Design review: a nanobody against a putative tape measure chaperone protein

The binder covers a patch of the putative tape measure chaperone protein formed by helices, neighbouring loops and a little strand. The surface is rich in acidic side chains, with hydrophobic ones among them. Every structure here is modelled, and every effect on binding is a computed judgement of that modelled interface rather than a measurement.

Target sequence: MSTDNKQVIEELKKRHQAEQNSVDSSKESGKSSNETTIDAEAIMKQLADMQSEVNELRSTNNMLADENDHLKAEQDGEKFQKQQTAVTSILNDSDHTKFIKSYTFPAGDNPEAINFKVVIKFGYGDAQGKIAGELVALTNGQAKWLTDDDLEIQRAYATFRVLAEQIPSWLKNPEENSRVDILLYVYEEYLAWANSFREKQTQ

Starting nanobody: QVQLVESGGGLVQAGGSLRLSCAASGFSIKYGYAAWYRQAPGKEREWVAAIEYKGDSTKYADSVKGRFTISRDNAKNTVYLQMNSLKPEDTAVYYCYVQLRREYWGQGTQVTVSA

This is the structural model for those sequences.
């Protein structure tokens, strides 16, 4: 069983809170001071080792028990999908070199919800070049004229086009997606996982 | 510092109108999915209205269609709920919700509609 999943979820929870500030102003996320990065931060990442094991605890049971935590959080004025994400990112293990997670988002009309699963690989080797190629295609070569936010949106699509093995098609195709908020949510969770995974590779 | 703050609630007579505002600080709502929920005493929280990032898509609960209008002003970083023809059964705490990169909830504002 991979022990790293649990840390990722715990870190993602902390990121939710810490990164707001950096959405527009800092280089994002932010969060300027965003979490979590150099030598002092390497120590924090080391602490996350054990937490990675711990906070992925909910791998599977997370998906399953999340509903109860979500309902309770609702009583306190809380979110409806967070628990699912906070608990998981992971686990079931099988192939810990991939980000595997199920999502539920509001769709407006009750009781409808948007549900899907993603499987996204870590970008080894020449992935950066392939992502850049997709970004050129998505922006028609006009990336330098986009705002930072618009460029990040296109980079999220490009990343998923290259690295996602399972993901809804609308998360890879801007013309099919009216929920950019979902795109960015999944992308930030993936990046947090990928960064944590990369840090462990260098330990 | 990062928060959603609702305002505009209060006591109003049946048939009256109120406009709720939800101002975001510490982050931009520009690409966000925004919604209003409400919770009456002794009942579960229920969805009221939503507005998606592409601004031609608003949705409403059946109980408020035709009376409530959700809107947003990205330049003011604010979501609104215009509530017209208010009824006593609209009495509740109203919560603002925004989802973008993470979920945000406001603390709620009380709306009381007297007969």

Residues are numbered sequentially along each chain, not by an antibody scheme. Each mutation is made in the binder and compared with the current lead, initially the starting nanobody.

Variant 1. Tyr33Val changes a CDR1 residue that rests against the target's Pro106, Arg179 and Asp181. The predicted outcome is a large loss of binding. The variant has no reliable pose; valine is probably too short to span these residues.

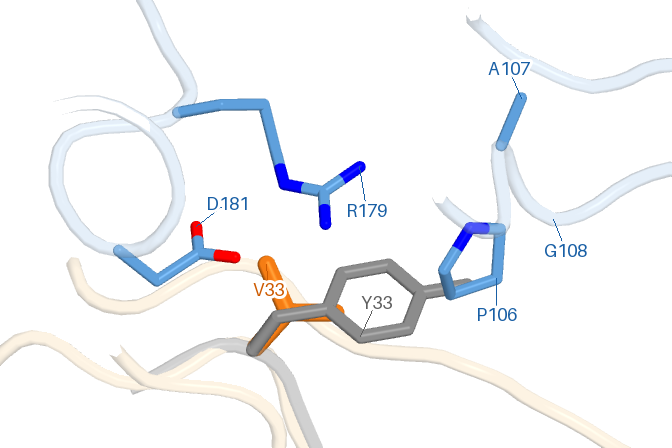
Tyr33Val laid onto the lead's pose near target Pro106, Arg179 and Asp181, with the old side chain gray, the new one orange and target residues blue. The close-ups each come from a single predicted structure, whose polar contacts are dashed; a bond that most other predictions lack is treated as absent in the text.

Variant 2. Tyr53Leu replaces a CDR2 ring lying against target Val180. The computed verdict is strongly destabilizing for binding. No dependable placement emerges, suggesting that hydrophobicity alone cannot replace tyrosine here.

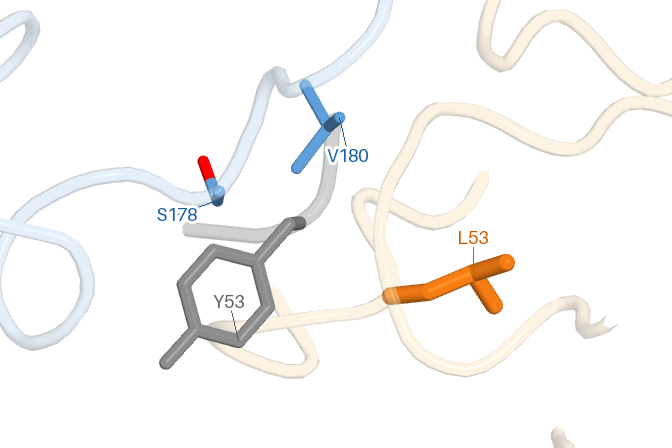
Tyr53Leu beside target Ser178 and Val180.

Variant 3. Tyr33Arg puts a positive charge in place of the ring touching target Pro106, Arg179 and Asp181. Against the current lead, the modelled effect is a large reduction in binding. The pose is uncertain. Arginine could in principle pair with Asp181, but it lacks the ring and may repel Arg179.

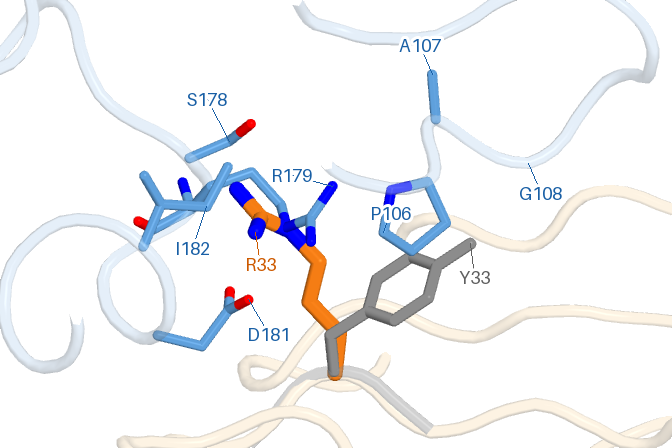
Tyr33Arg laid onto the lead's pose near target Pro106, Arg179 and Asp181.

Variant 4. Phe27Tyr adds a hydroxyl to a CDR1 residue with no consistent target contact. With it, the binder's hold is expected to loosen. No trustworthy pose results, and the contacts do not explain why.

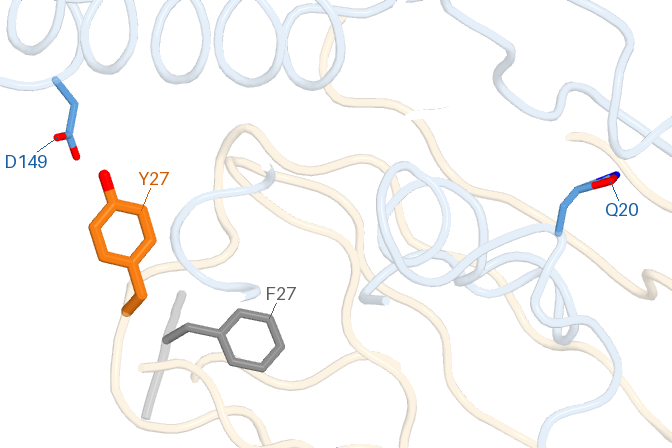
Phe27Tyr with target Gln20 and Asp149.

Variant 5. Tyr31Asp replaces a CDR1 residue that lies against target Asp149, Ile153 and Val180 and hydrogen-bonds to Asp150. The predicted result is a large loss of binding, with no settled pose. Aspartate gives up the ring and probably clashes in charge with the target's aspartates.

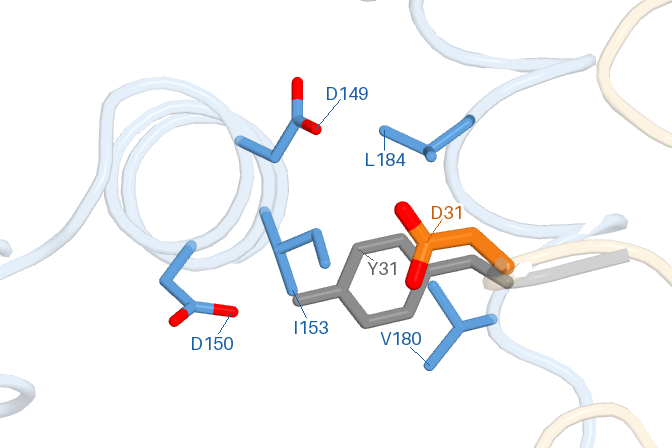
Tyr31Asp laid onto the lead's pose near target Asp149, Asp150, Ile153 and Val180.

Variant 6. Lys59Leu alters a CDR2 residue that only grazes target Gly108. It is judged strongly destabilizing for predicted binding, and the binder cannot be placed reliably. So faint a contact explains little, though lysine's charge may suit the nearby target Asp109.

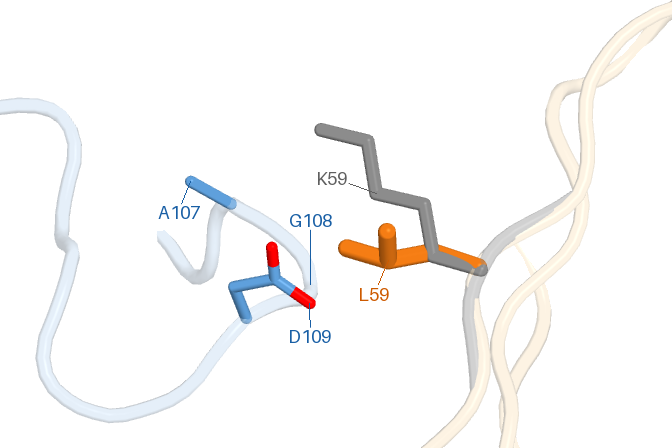
Lys59Leu laid onto the lead's pose near target Ala107, Gly108 and Asp109.

Variant 7. Tyr31Lys brings a positive charge to the position contacting target Asp149, Asp150, Ile153 and Val180. The computed effect is a large reduction in binding, again without a clear pose. Since both charges fare badly, tyrosine's ring and hydroxyl probably matter more than charge matching.

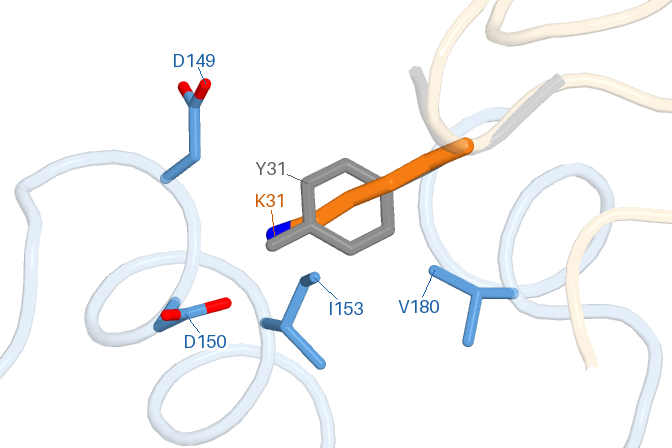
Tyr31Lys laid onto the lead's pose near target Asp149, Asp150, Ile153 and Val180.

Variant 8. Tyr33Gly removes the side chain that meets target Pro106, Arg179 and Asp181. The binder's hold is predicted to loosen greatly. The pose is unresolved; glycine presumably leaves a gap and makes the loop more flexible.

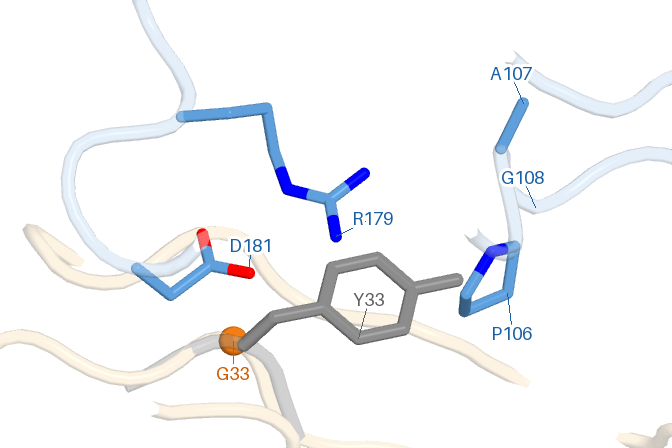
Tyr33Gly laid onto the lead's pose near target Pro106, Arg179 and Asp181.

Variant 9. Gln99Ile changes a CDR3 residue that touches target Phe105, Asp181 and Tyr185 and hydrogen-bonds to Asp181. The predicted outcome is a large gain in binding, and this becomes the current lead. Ile99 gives up the hydrogen bond but keeps those neighbours and adds target Pro106. As the pose shifts, binder Leu100 reaches target Leu184 and binder Arg102 leaves target Gln20. A branched hydrophobic side chain likely suits this ring-lined site better than a polar amide.

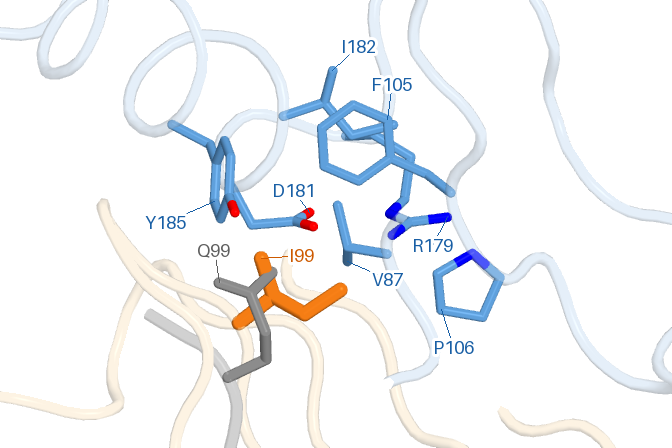
Gln99Ile among target Phe105, Pro106, Asp181 and Tyr185.

Variant 10. Glu52Ile replaces a CDR2 residue that, in the current lead, rests against target Arg179. The computed verdict is neutral for binding, and the lead stays. Ile52 still touches Arg179, while a shifted pose costs binder Lys59 its hydrogen bond to the target's Ala107 backbone. In this background, nonpolar contact with the arginine seems sufficient.

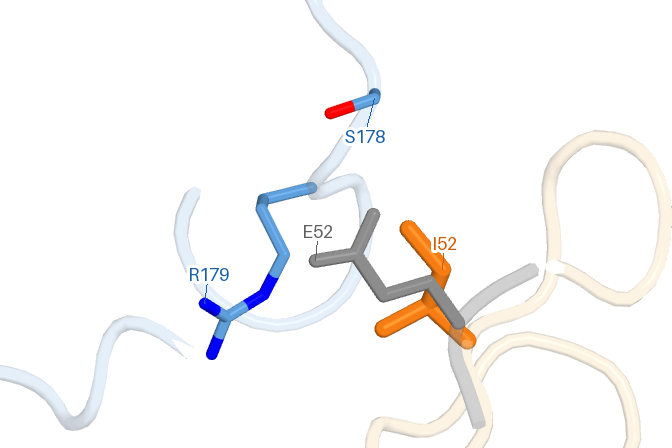
Glu52Ile beside target Ser178 and Arg179.

Variant 11. Glu52Lys reverses the charge beside target Arg179. The modelled effect is a large reduction in binding, with no credible pose. Because neutral isoleucine is tolerated in this lead, repulsion from Arg179 is a likelier cause than losing the acid.

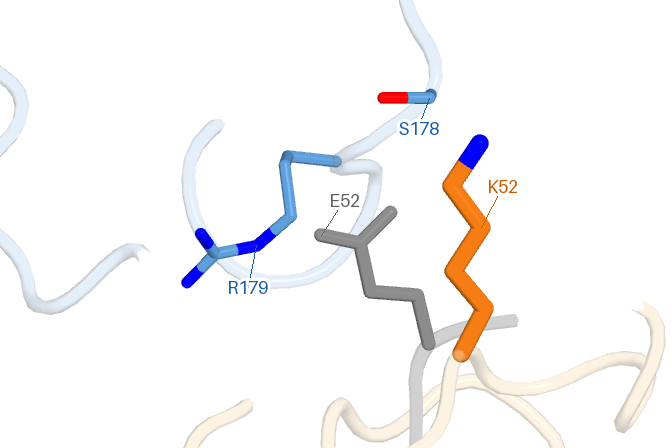
Glu52Lys laid onto the lead's pose near target Ser178 and Arg179.

Variant 12. Ser57Thr adds a methyl group to a CDR2 residue with no lasting target contact. The binder's hold is expected to tighten, and this variant, retaining Ile99, becomes the current lead. Thr57 also stays off the target, but the pose shifts and binder Tyr33 gains a hydrogen bond to the target's Gly108 backbone. The benefit is probably indirect, perhaps through a steadier CDR2.

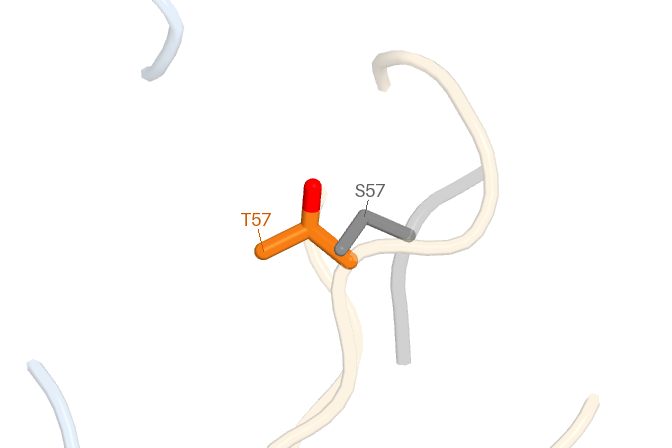
Ser57Thr, with no target residue close enough to draw.

Variant 13. Glu52Ile is now made in the Thr57 lead, where the glutamate hydrogen-bonds to target Ser178 as well as touching Arg179. The predicted outcome is a loss of binding. Ile52 keeps only the Arg179 contact. In the shifted pose, binder Tyr33 and Lys59 lose their hydrogen bonds to the target backbone, and binder Tyr97 leaves target Pro106. The same mutation likely costs more here because glutamate now helps anchor the pose.

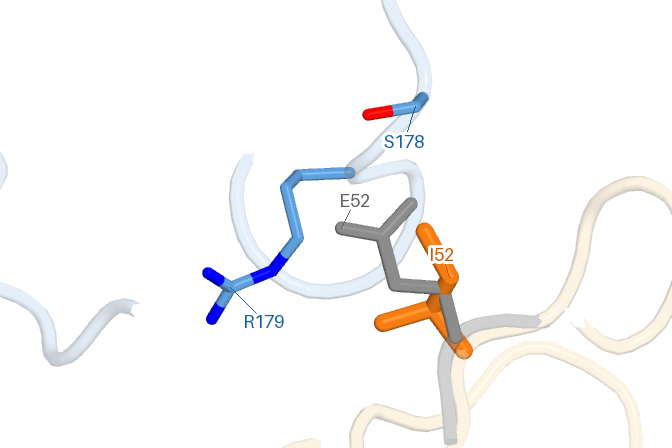
Glu52Ile beside target Ser178 and Arg179, with the old binder laid onto the new pose.

Variant 14. Tyr53Asp puts a small acid in place of the ring on target Val180. The computed verdict is strongly destabilizing, and the pose is uncertain. Taken with leucine, this suggests that the site needs a broad aromatic face.

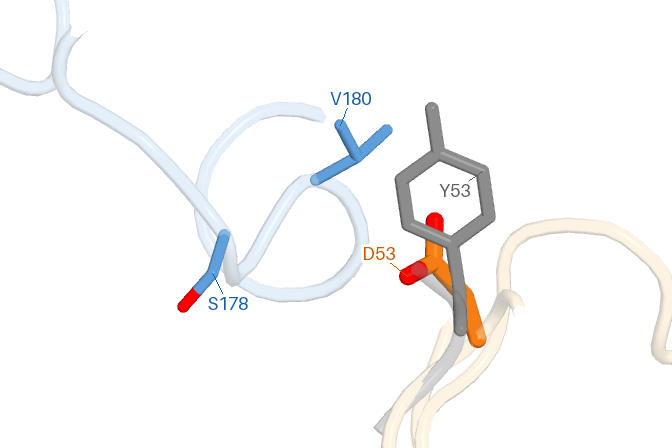
Tyr53Asp laid onto the lead's pose near target Ser178 and Val180.

Variant 15. Gly32Ala enlarges a CDR1 residue that just brushes target Asp181. Relative to the current lead, predicted binding is reduced. Ala32 makes no consistent contact. The pose moves, giving binder Arg101 a salt bridge to target Asp149 but breaking the bond from binder Lys59 to target Ala107. Glycine may permit a loop shape that alanine disturbs.

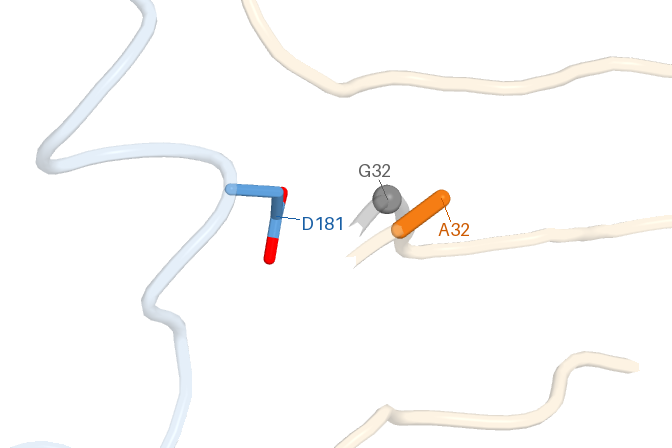
Gly32Ala beside target Asp181.

Variant 16. Gly55Glu adds an acid at a CDR2 position without regular target contact. The binder's hold is predicted to loosen. Glu55 also stays clear of the target, and the shifted pose adds a backbone hydrogen bond between binder Leu100 and target Tyr185. These contacts do not explain the loss; the loop may prefer glycine's flexibility.

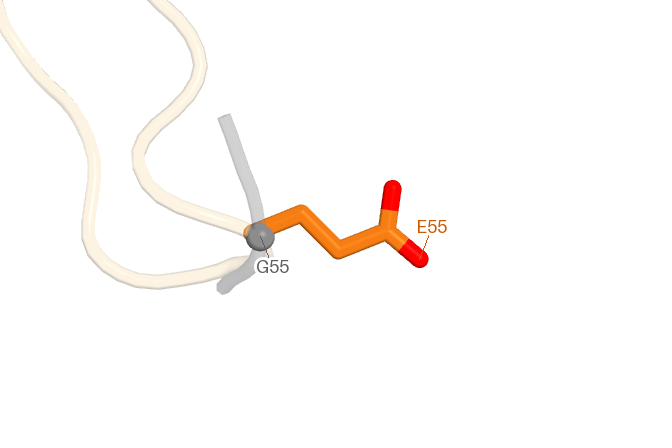
Gly55Glu, with no target residue close enough to draw.

Variant 17. Tyr33Lys replaces a residue that now touches target Pro106, Ala107, Arg179 and Asp181 and hydrogen-bonds to the Gly108 backbone. The modelled outcome is a large loss of binding, with no reliable pose. Small and long, charged replacements all fare badly, which points to a need for the aromatic ring.

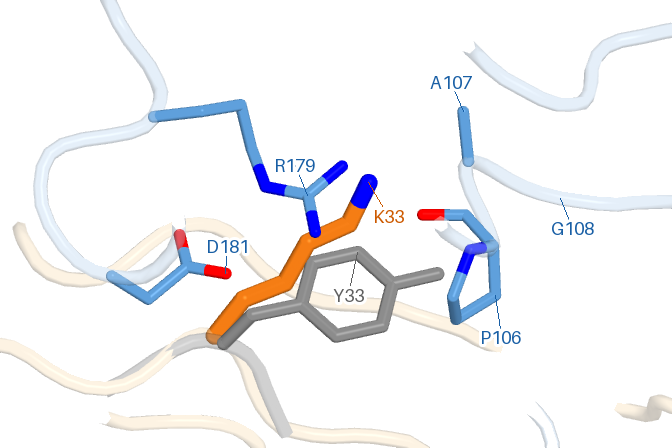
Tyr33Lys laid onto the lead's pose near target Pro106, Ala107, Gly108, Arg179 and Asp181.

Variant 18. Arg102Leu changes a CDR3 residue that only skims target Tyr185. It is strongly destabilizing for predicted binding. Leu102 makes no stable contact, and as the pose shifts, binder Tyr31 leaves target Val180 and binder Lys59 loses its bond to target Ala107. Arginine may help orient the binder on this acidic target, though its own contact does not account for so large a change.

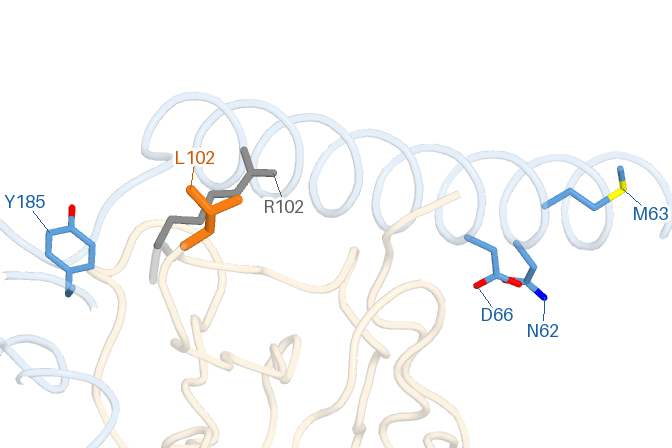
Arg102Leu with target Asn62, Met63, Asp66 and Tyr185.

The best design overall is variant 12, carrying Gln99Ile and Ser57Thr. It is predicted to bind far better than the start, with moderate confidence in the modelled interface.

Final nanobody: QVQLVESGGGLVQAGGSLRLSCAASGFSIKYGYAAWYRQAPGKEREWVAAIEYKGDTTKYADSVKGRFTISRDNAKNTVYLQMNSLKPEDTAVYYCYVILRREYWGQGTQVTVSA

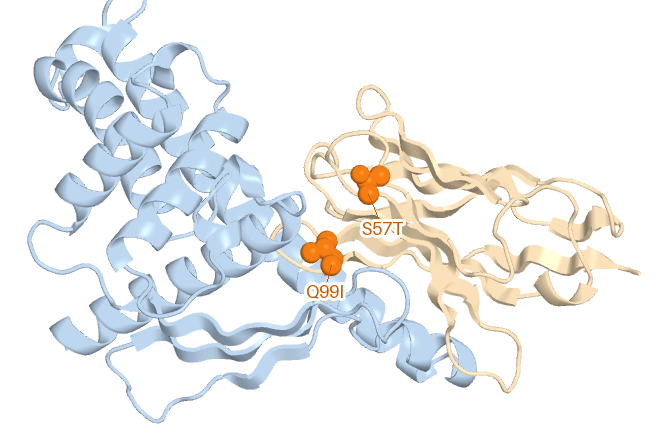
The final complex, with the target pale blue, the binder pale orange and the side chains that differ from the start as orange spheres.

For this target, the predictions favor a branched hydrophobic residue at binder position 99, against target Phe105, Pro106 and Tyr185. They favor tyrosines at binder positions 31, 33 and 53, covering the target's Ile153, Pro106 and Val180 respectively. Polar anchors complete the patch: binder Glu52 to target Ser178, and binder Lys59 to the target's Ala107 backbone. Binder Trp47, Tyr97, Arg101 and Glu103 also make contact, Arg101 through a salt bridge to target Glu152, but none is tested by mutation.

Away from the main contacts, the predictions favor keeping binder Thr57, Phe27, Gly32, Gly55 and Arg102. They disfavor trading the interface tyrosines for small, aliphatic or charged residues, placing a positive charge beside target Arg179, and replacing binder Lys59 or Arg102 with leucine.